Interviewer: The target is a YCII-related domain-containing protein from Candidatus Aeolococcus gillhamiae, or possibly one domain of it: MKYMLLIRSPADTPVRREDMLPRHEKFIEATGRRGKLVDGAELADVTTATTLRRQGNDTIVTDGPHAETKEHLGGYYLIDCADLDEAIEIGRDVPLVDGATLEIRPLVEH

The starting binder is a nanobody: QVQLQESGGGLVQPGGSLRLSCAASGTTLGKNFVGWYRQAPGKERELVASIYGPHLELYAESVEGRFTISRDNVKNTLYLQMNSLKPEDTAMYYCRDAQSNSWGQGTQVTVSS

Here is the predicted structure of the unmutated complex.
């Protein structure tokens, strides 16, 4: 069963790549060796976001994220594991700065 | 046995480009966490770039936007495209397969006027 691990960081707290990179490397290596890691990506800074919104028959394009939020999506991992209990176990090893959150969301099975 | 062989290093002027190659045998790079590391004299070995799966790439901040990691699963070869080279990029560059914890012998990159 596949789960998205969504990493959200506080908008007003900078995340230093140099501090976090070794911790992500360790997570990827360990989870990959277990055969549980499918994919992932780091997202560019939230200031690079573009938002499209439907308004009637029109589409409105604005710079920035879709809402005024205190947290912004910074990246994700995609894992393949047995169940939610295992997804939580793997998620405990995901590096997070103070105030960041990890959302675990199963993919729809078809 | 896992064997990793780097090539493509050399002497280049600042602003120049090089492409490093790492040919692998005894392992399948397409399934592994694989990457490039570098070590300058008197310094610790550091991660330059690594790749896992179709989209997961890590880059050191000092090389982001200038270096690109890629692999060819048919040739079982890992690449590092190095653009806009700086004197600070001078180091021995090593290929690593994290699955087997195997290292290549290294290829020297020297960026100098």
């Amino acid at each position: 069963m596949k789960y998205m691990l969504l990493i959200r960081s506080p908008a007003d707290t900078p995340v230093r790549r140099e501090d976090m990179l070794p911790r992500h490397e360790k997570f990827i290596e360990a989870t990959g060796r277990r055969g549980k890691l499918v994919d992932g990506a780091e997202l560019a800074d939230v200031t690079t976001a573009t938002t499209l919104r439907r308004q009637g028959n029109d589409t409105i394009v604005t710079d920035g994220p879709h809402a005024e939020t205190k947290e912004h999506l910074g990246g994700y991992y995609l894992i393949d594991c047995a169940d939610l209990d295992e997804a939580i176990e793997i998620g405990r090893d995901v590096p997070l700065v103070d105030g960041a959150t990890l959302e675990i969301r199963p993919l729809v099975e078809h | 046995q896992v064997q990793l062989q780097e090539s493509g290093g050399g002497l280049v002027q600042p602003g120049g480009s090089l492409r490093l190659s790492c040919a692998a045998s005894g392992t399948t790079l397409g399934k592994n966490f694989v990457g490039w590391y570098r070590q300058a004299p008197g310094k610790e070995r550091e991660l330059v770039a690594s790749i896992y799966g179709p989209h997961l790439e890590l880059y050191a901040e000092s090389v982001e936007g200038r270096f690109t990691i890629s692999r060819d699963n048919v040739k079982n070869t890992l690449y590092l495209q190095m653009n806009s080279l700086k004197p600070e990029d001078t180091a021995m560059y090593y290929c690593r397969d994290a699955q087997s914890n195997s290292w290549g012998q290294g290829t020297q990159v020297t960026v100098s006027s």

Where do they meet?

Designer: Every structure and outcome here is a prediction, with no binding measurement behind it. Residues are numbered sequentially along each chain, not by an antibody scheme. The site spans a helical face of the target, including Leu21, Glu25, Ile28, Glu29 and Arg33, and the neighboring loop and strand from Leu37 to Ala41. The binder's CDR2 lies along that strand and reaches the helix, which also meets the binder's Phe33 in CDR1, framework residues Tyr37 and Leu47, and CDR3.

Interviewer: With that as the working design, what does Y52F+Y59D do?

Designer: It is strongly disfavored by the calculation. Binder Tyr52 originally rests against target Ile28, Gly32 and Leu37 and hydrogen-bonds to the Leu37 backbone, while binder Tyr59 only grazes the target. The mutant has no reliable pose, so I cannot separate the lost hydroxyl from the added charge.

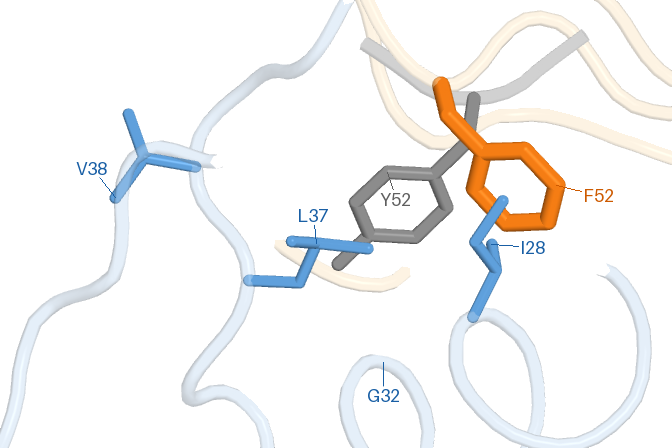
Y52F beside target Ile28, Gly32, Leu37 and Val38, with the old side chain gray, the new one orange and target residues blue. In every panel, a dashed line is a polar contact in that particular model; the description keeps to bonds found in a majority of the models.

Interviewer: And P54N+H55Y?

Designer: The score is essentially level, and the working design stays. Binder Asn54 trades proline's packing on target Asp39 for a backbone hydrogen bond. Binder Tyr55 keeps histidine's packing and backbone bond to Asp39 but loses the side-chain bond. The gains and losses may cancel.

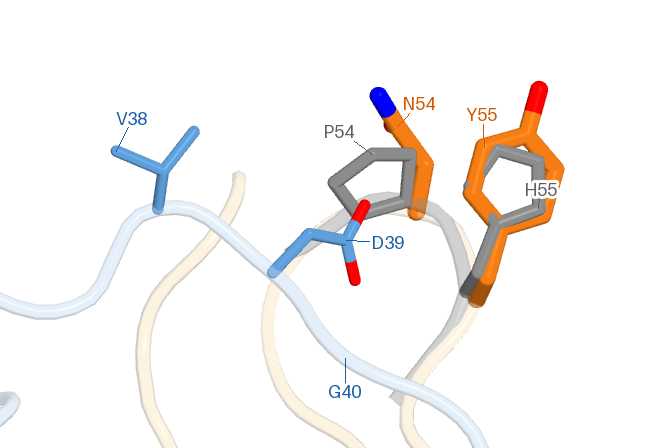
P54N+H55Y with target Val38, Asp39 and Gly40.

Interviewer: What about F33Y+L56V+R96T?

Designer: The modelled interface deteriorates sharply. Binder Leu56 normally sits against target Ile28, Gly40 and Tyr77, pairing backbone to backbone with Gly40, whereas valine hardly reaches the strand. Binder Thr96 loses arginine's salt bridge to target Glu29. The pose shifts: the binder's ring at 33 leaves target Glu25 and Ile28 for Gly32 and Arg33, and binder Tyr37 switches from Glu25 to Glu29. Lost anchors plausibly allow the slide.

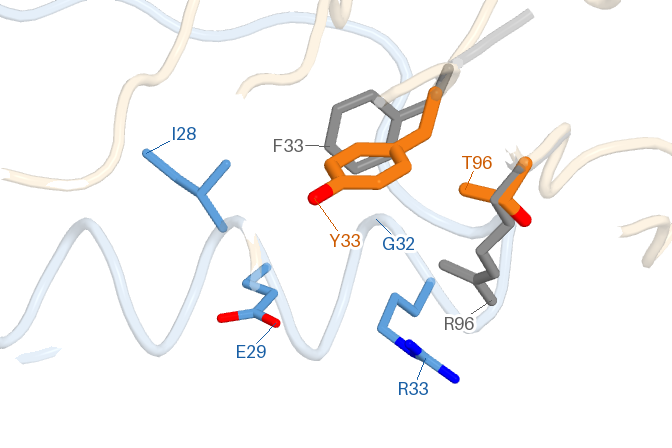
F33Y+R96T, with the binders superimposed, near target Ile28, Glu29, Gly32 and Arg33.

Interviewer: How does F33L+Y52R fare?

Designer: It is far inferior by the score. Binder Leu33 still touches target Glu25, Ile28 and Glu29, and binder Arg52 keeps tyrosine's contacts except target Gly32. Elsewhere, binder Tyr37 stops packing against Glu25, and binder His55 loses its backbone bond to target Asp39. Perhaps the aromatic rings hold the surrounding interface in place.

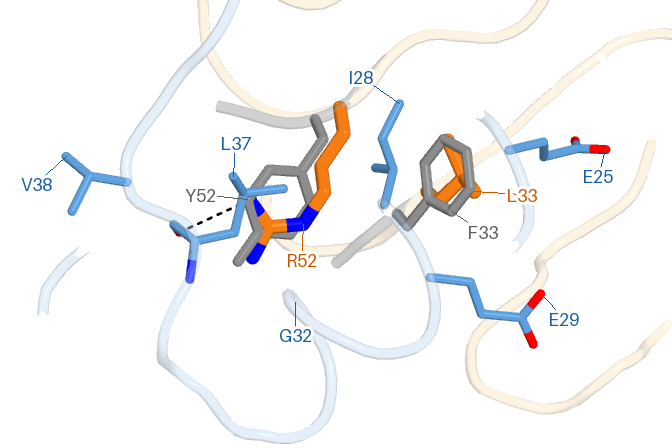
F33L+Y52R among target Glu25, Ile28, Glu29, Gly32 and Leu37.

Interviewer: And H55R+L56Y+Q99E?

Designer: The calculation heavily disfavors it, and no dependable pose emerges. The binder's His55 and Leu56 ordinarily hold the target strand, while its Gln99 is peripheral. Tyrosine may fit poorly in leucine's place, though no mutation is isolated.

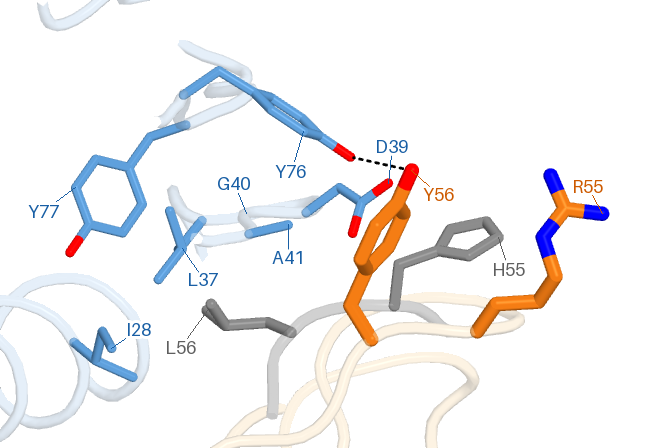
H55R+L56Y near target Ile28, Asp39, Gly40 and Tyr77.

Interviewer: What happens with L58G+N101T?

Designer: This mutant is much inferior by the score, and its placement is uncertain. Binder Leu58 covers target Leu21, Glu25 and Ile28, whereas binder Asn101 merely brushes target Arg33. I suspect the glycine, which removes a hydrophobic side chain and loosens the backbone.

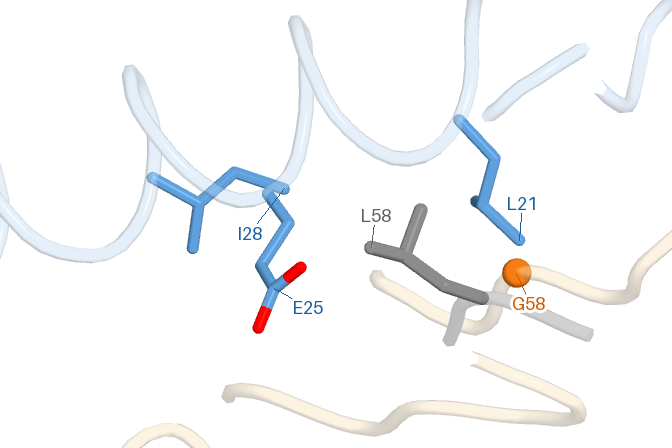
L58G opposite target Leu21, Glu25 and Ile28.

Interviewer: What about G53S+H55M+L56M?

Designer: The modelled interface deteriorates badly, leaving no trustworthy pose. All these binder positions lie by the target strand. Methionine cannot reproduce histidine's side-chain bond to target Asp39 and is more flexible than leucine, so CDR2 may lose its fit.

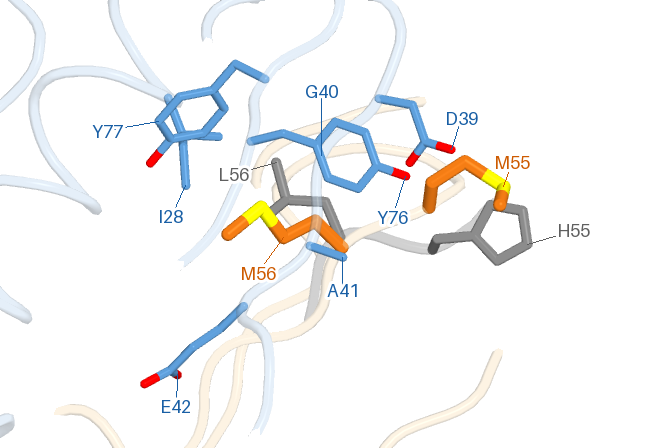
H55M+L56M overlaid on the working design's pose, near target Ile28, Asp39, Gly40 and Tyr77.

Interviewer: And Y59Q+R96Y+A98E?

Designer: It is strongly disfavored by the calculation. In the working design, binder Arg96 pairs with target Glu29, and binder Ala98 nestles against that same glutamate. Removing the positive charge and adding a negative one could cause repulsion, but there is no credible pose to check this against.

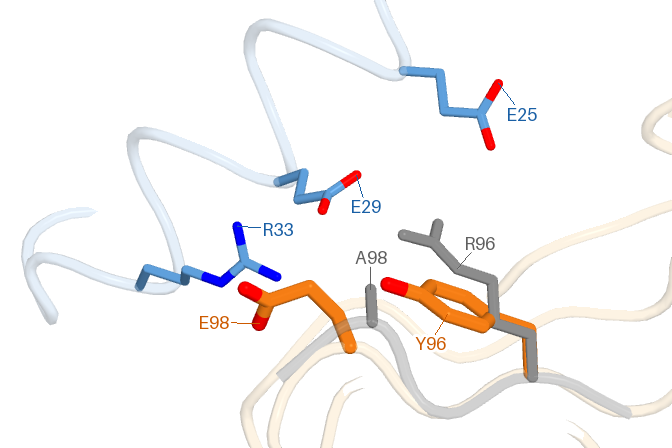
R96Y+A98E overlaid on the working design's pose, beside target Glu25, Glu29 and Arg33.

Interviewer: How does F33V+L56V come out?

Designer: Far inferior by the score, with no settled binding mode. The binder's Phe33 and Leu56 both contact target Ile28. Valine is still hydrophobic, but shorter and branched nearer the backbone, which suggests that reach and shape matter here.

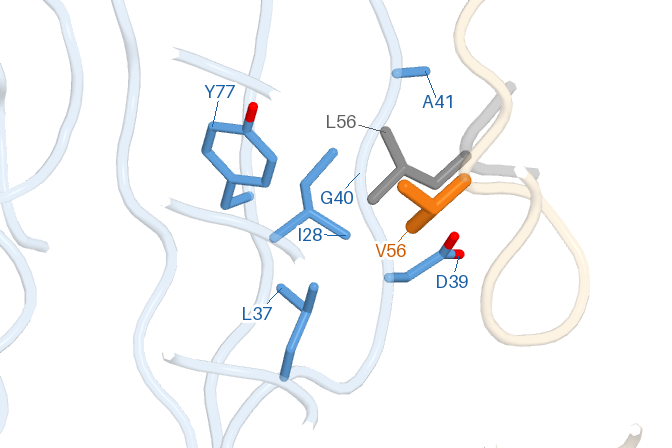
L56V with target Ile28, Gly40 and Tyr77.

Interviewer: And L58I+A98F+Q99P?

Designer: The calculation disfavors it by a wide margin and cannot place it reliably. Isoleucine reshapes the binder side chain that covers target Leu21, Glu25 and Ile28, phenylalanine adds bulk where alanine meets target Glu29, and proline constrains CDR3. Any of these could be responsible.

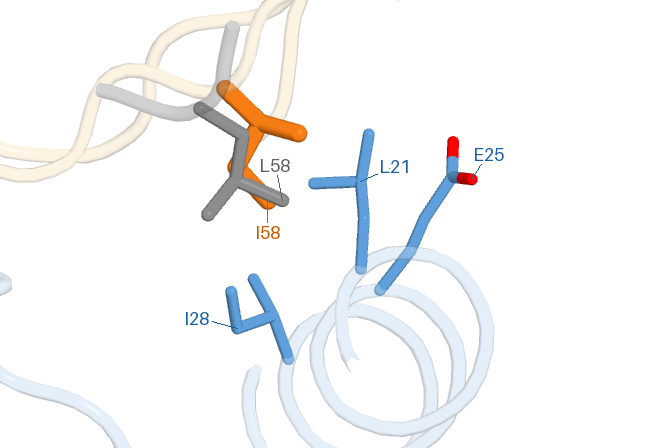
L58I facing target Leu21, Glu25 and Ile28.

Interviewer: What does F33Y+Y52F+Q99L do?

Designer: The modelled interface improves, and this mutant becomes the working design. Binder Tyr33 keeps phenylalanine's packing and adds a hydrogen bond to target Glu25, whose carboxylate suits a hydroxyl donor. Binder Phe52 gives up the bond to target Leu37 but extends its packing to Val38. Binder Leu99 lies against target Arg33 and makes a backbone hydrogen bond to it, where glutamine only skims it. The credit is shared. F33Y and Y52F each appear earlier in strongly disfavored mutants, so a combination's result need not apply to all its members.

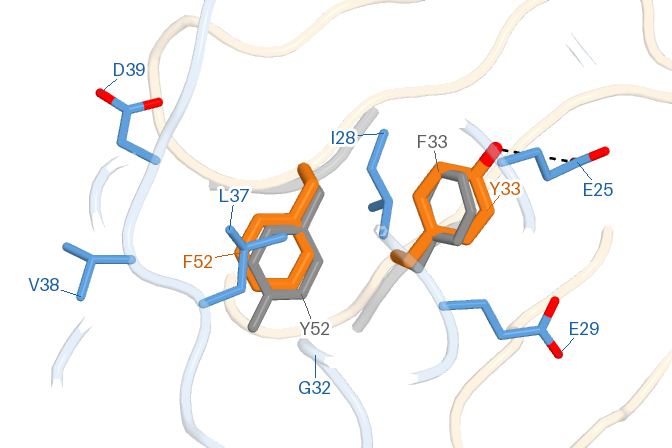
F33Y+Y52F with target Glu25, Ile28, Glu29, Leu37 and Val38.

Interviewer: From there, what about Y33G+F52Y+L56N?

Designer: It is greatly inferior by the score, and its pose is unresolved. The binder regains its original Tyr52, but loses the ring at 33 and gets a polar side chain at 56. Stripping hydrophobic cover from target Ile28 is a likely explanation.

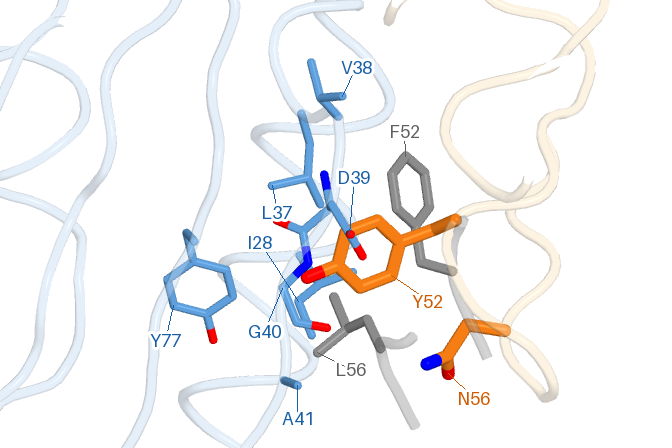
F52Y+L56N near target Ile28, Leu37, Gly40 and Tyr77.

Interviewer: And Y33N+P54N?

Designer: The modelled interface deteriorates severely. Binder Asn33 keeps only target Ile28, losing Glu25 and Glu29, and binder Asn54 scarcely reaches target Asp39. Since P54N is tolerated earlier alongside H55Y, the missing ring is the likelier cause.

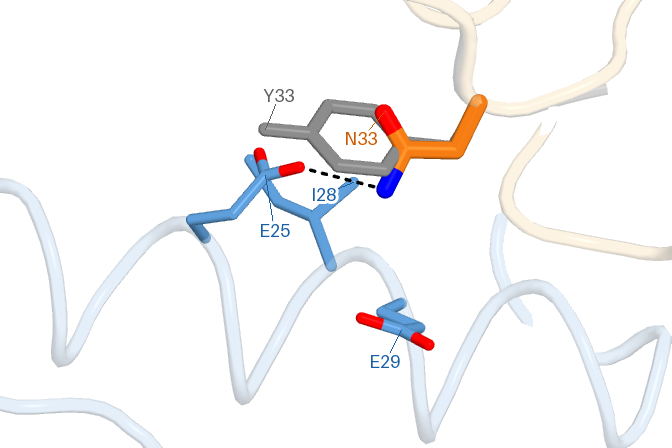
Y33N beside target Glu25, Ile28 and Glu29.

Interviewer: How about F52Y+P54A?

Designer: The calculation has no real preference, so neither mutation is kept. Binder Tyr52 recovers the bond to the target's Leu37 backbone and drops the Val38 contact. Binder Ala54 replaces packing on target Asp39 with a backbone bond. Either ring seems acceptable at 52, hinting that the earlier gain owes more to positions 33 or 99.

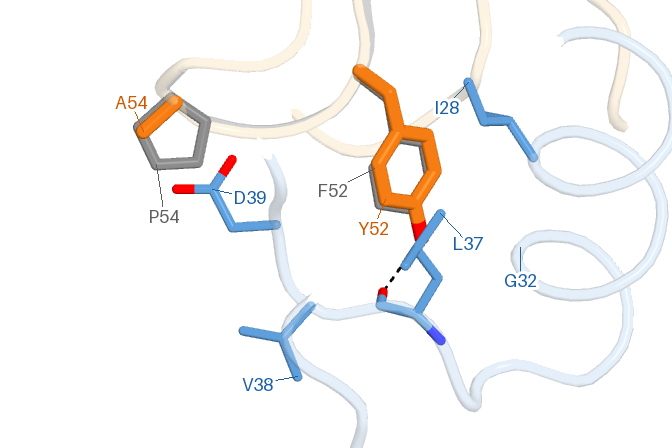
F52Y+P54A with target Ile28, Leu37, Val38 and Asp39.

Interviewer: And G30S+Y59F?

Designer: It is favored by the calculation, and both mutations join the working design. Binder position 30 makes no consistent target contact as glycine or serine, and either ring at 59 only brushes target Arg17 and Leu21. The contacts do not explain the gain.

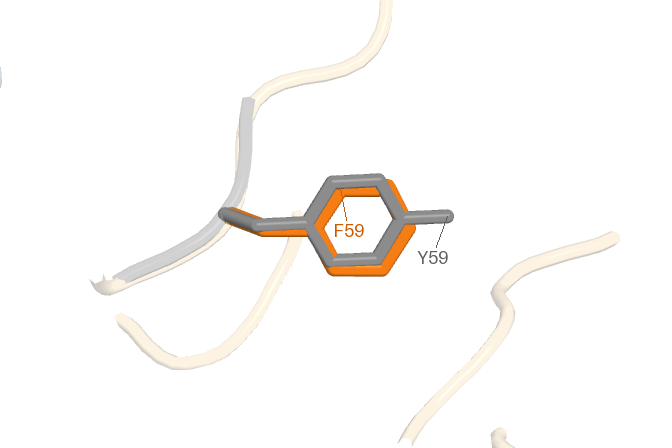
Y59F, with no target residue close enough to be drawn.

Interviewer: What happens with Y33L+G53A?

Designer: This mutant is inferior by the score. Binder Leu33 retains target Ile28 and Glu29 but loses both packing and hydrogen bonding with Glu25. Binder Ala53 now presses against target Asp39, while the binder's Pro54 and His55 lose their packing there, and His55 its backbone bond. The added methyl may nudge the loop away, though its effect is not isolated.

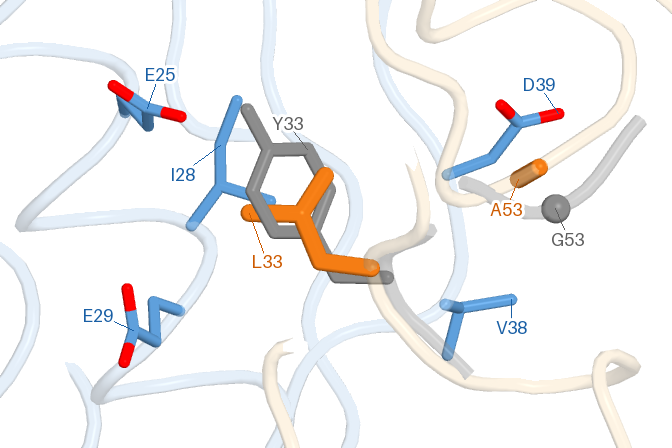
Y33L+G53A near target Glu25, Ile28, Glu29, Val38 and Asp39.

Interviewer: And F52L+H55Y+R96H?

Designer: The modelled interface deteriorates greatly. Binder Leu52 keeps target Leu37 and Val38 but loses Ile28 and Gly32. Binder Tyr55 only skims the strand, and binder His96 touches target Glu29 without a salt bridge. The binder's Tyr33, Leu47 and Leu56 also shed packing contacts. Given the earlier tolerance of H55Y alongside P54N, I lean toward the changes at 52 and 96 as the cause.

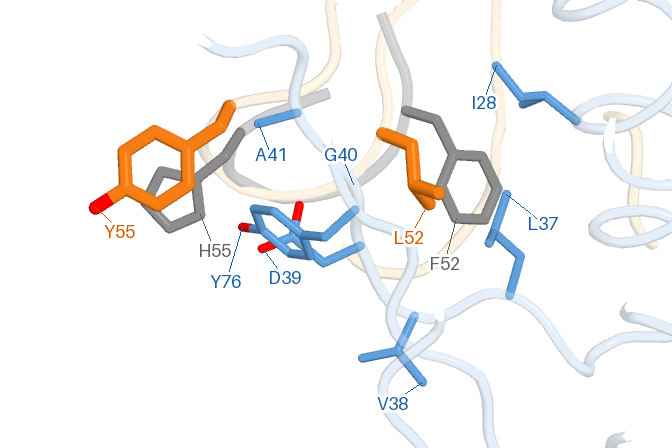
F52L+H55Y with target Ile28, Leu37, Val38, Asp39 and Gly40.

Interviewer: Which design is best overall?

Designer: The one carrying G30S+F33Y+Y52F+Y59F+Q99L, which is far superior to the start by the score and has a confidently predicted interface: QVQLQESGGGLVQPGGSLRLSCAASGTTLSKNYVGWYRQAPGKERELVASIFGPHLELFAESVEGRFTISRDNVKNTLYLQMNSLKPEDTAMYYCRDALSNSWGQGTQVTVSS

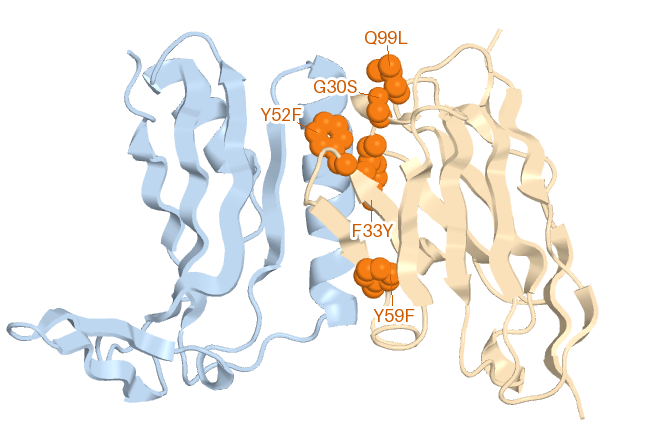
The whole final complex, with the target pale blue, the binder pale orange and side chains that differ from the start as orange spheres.

Interviewer: So what does this target want from a binder?

Designer: The predictions favor hydrophobic cover around target Ile28, bordered by polar partners for its acidic residues. On the binder, that means an aromatic ring at 33, preferably tyrosine to join Tyr37 in bonding to target Glu25, phenylalanine or tyrosine at 52, and leucines at 56 and 58. They also favor keeping binder Arg96 opposite target Glu29, with a small Ala98 nearby and Leu99 against target Arg33. CDR2 is best left with its backbone bonds to target Asp39 and Gly40, although binder position 54 appears tolerant. The binder's Ser30 and Phe59 are favored together, for no evident contact reason.

The predictions argue against mutants that remove the rings at 33 or 52, replace Leu56 or Leu58 even with similar hydrophobic residues, enlarge Gly53, or give up the salt bridge at 96. Because every mutant combines mutations, these preferences for single positions remain inferences.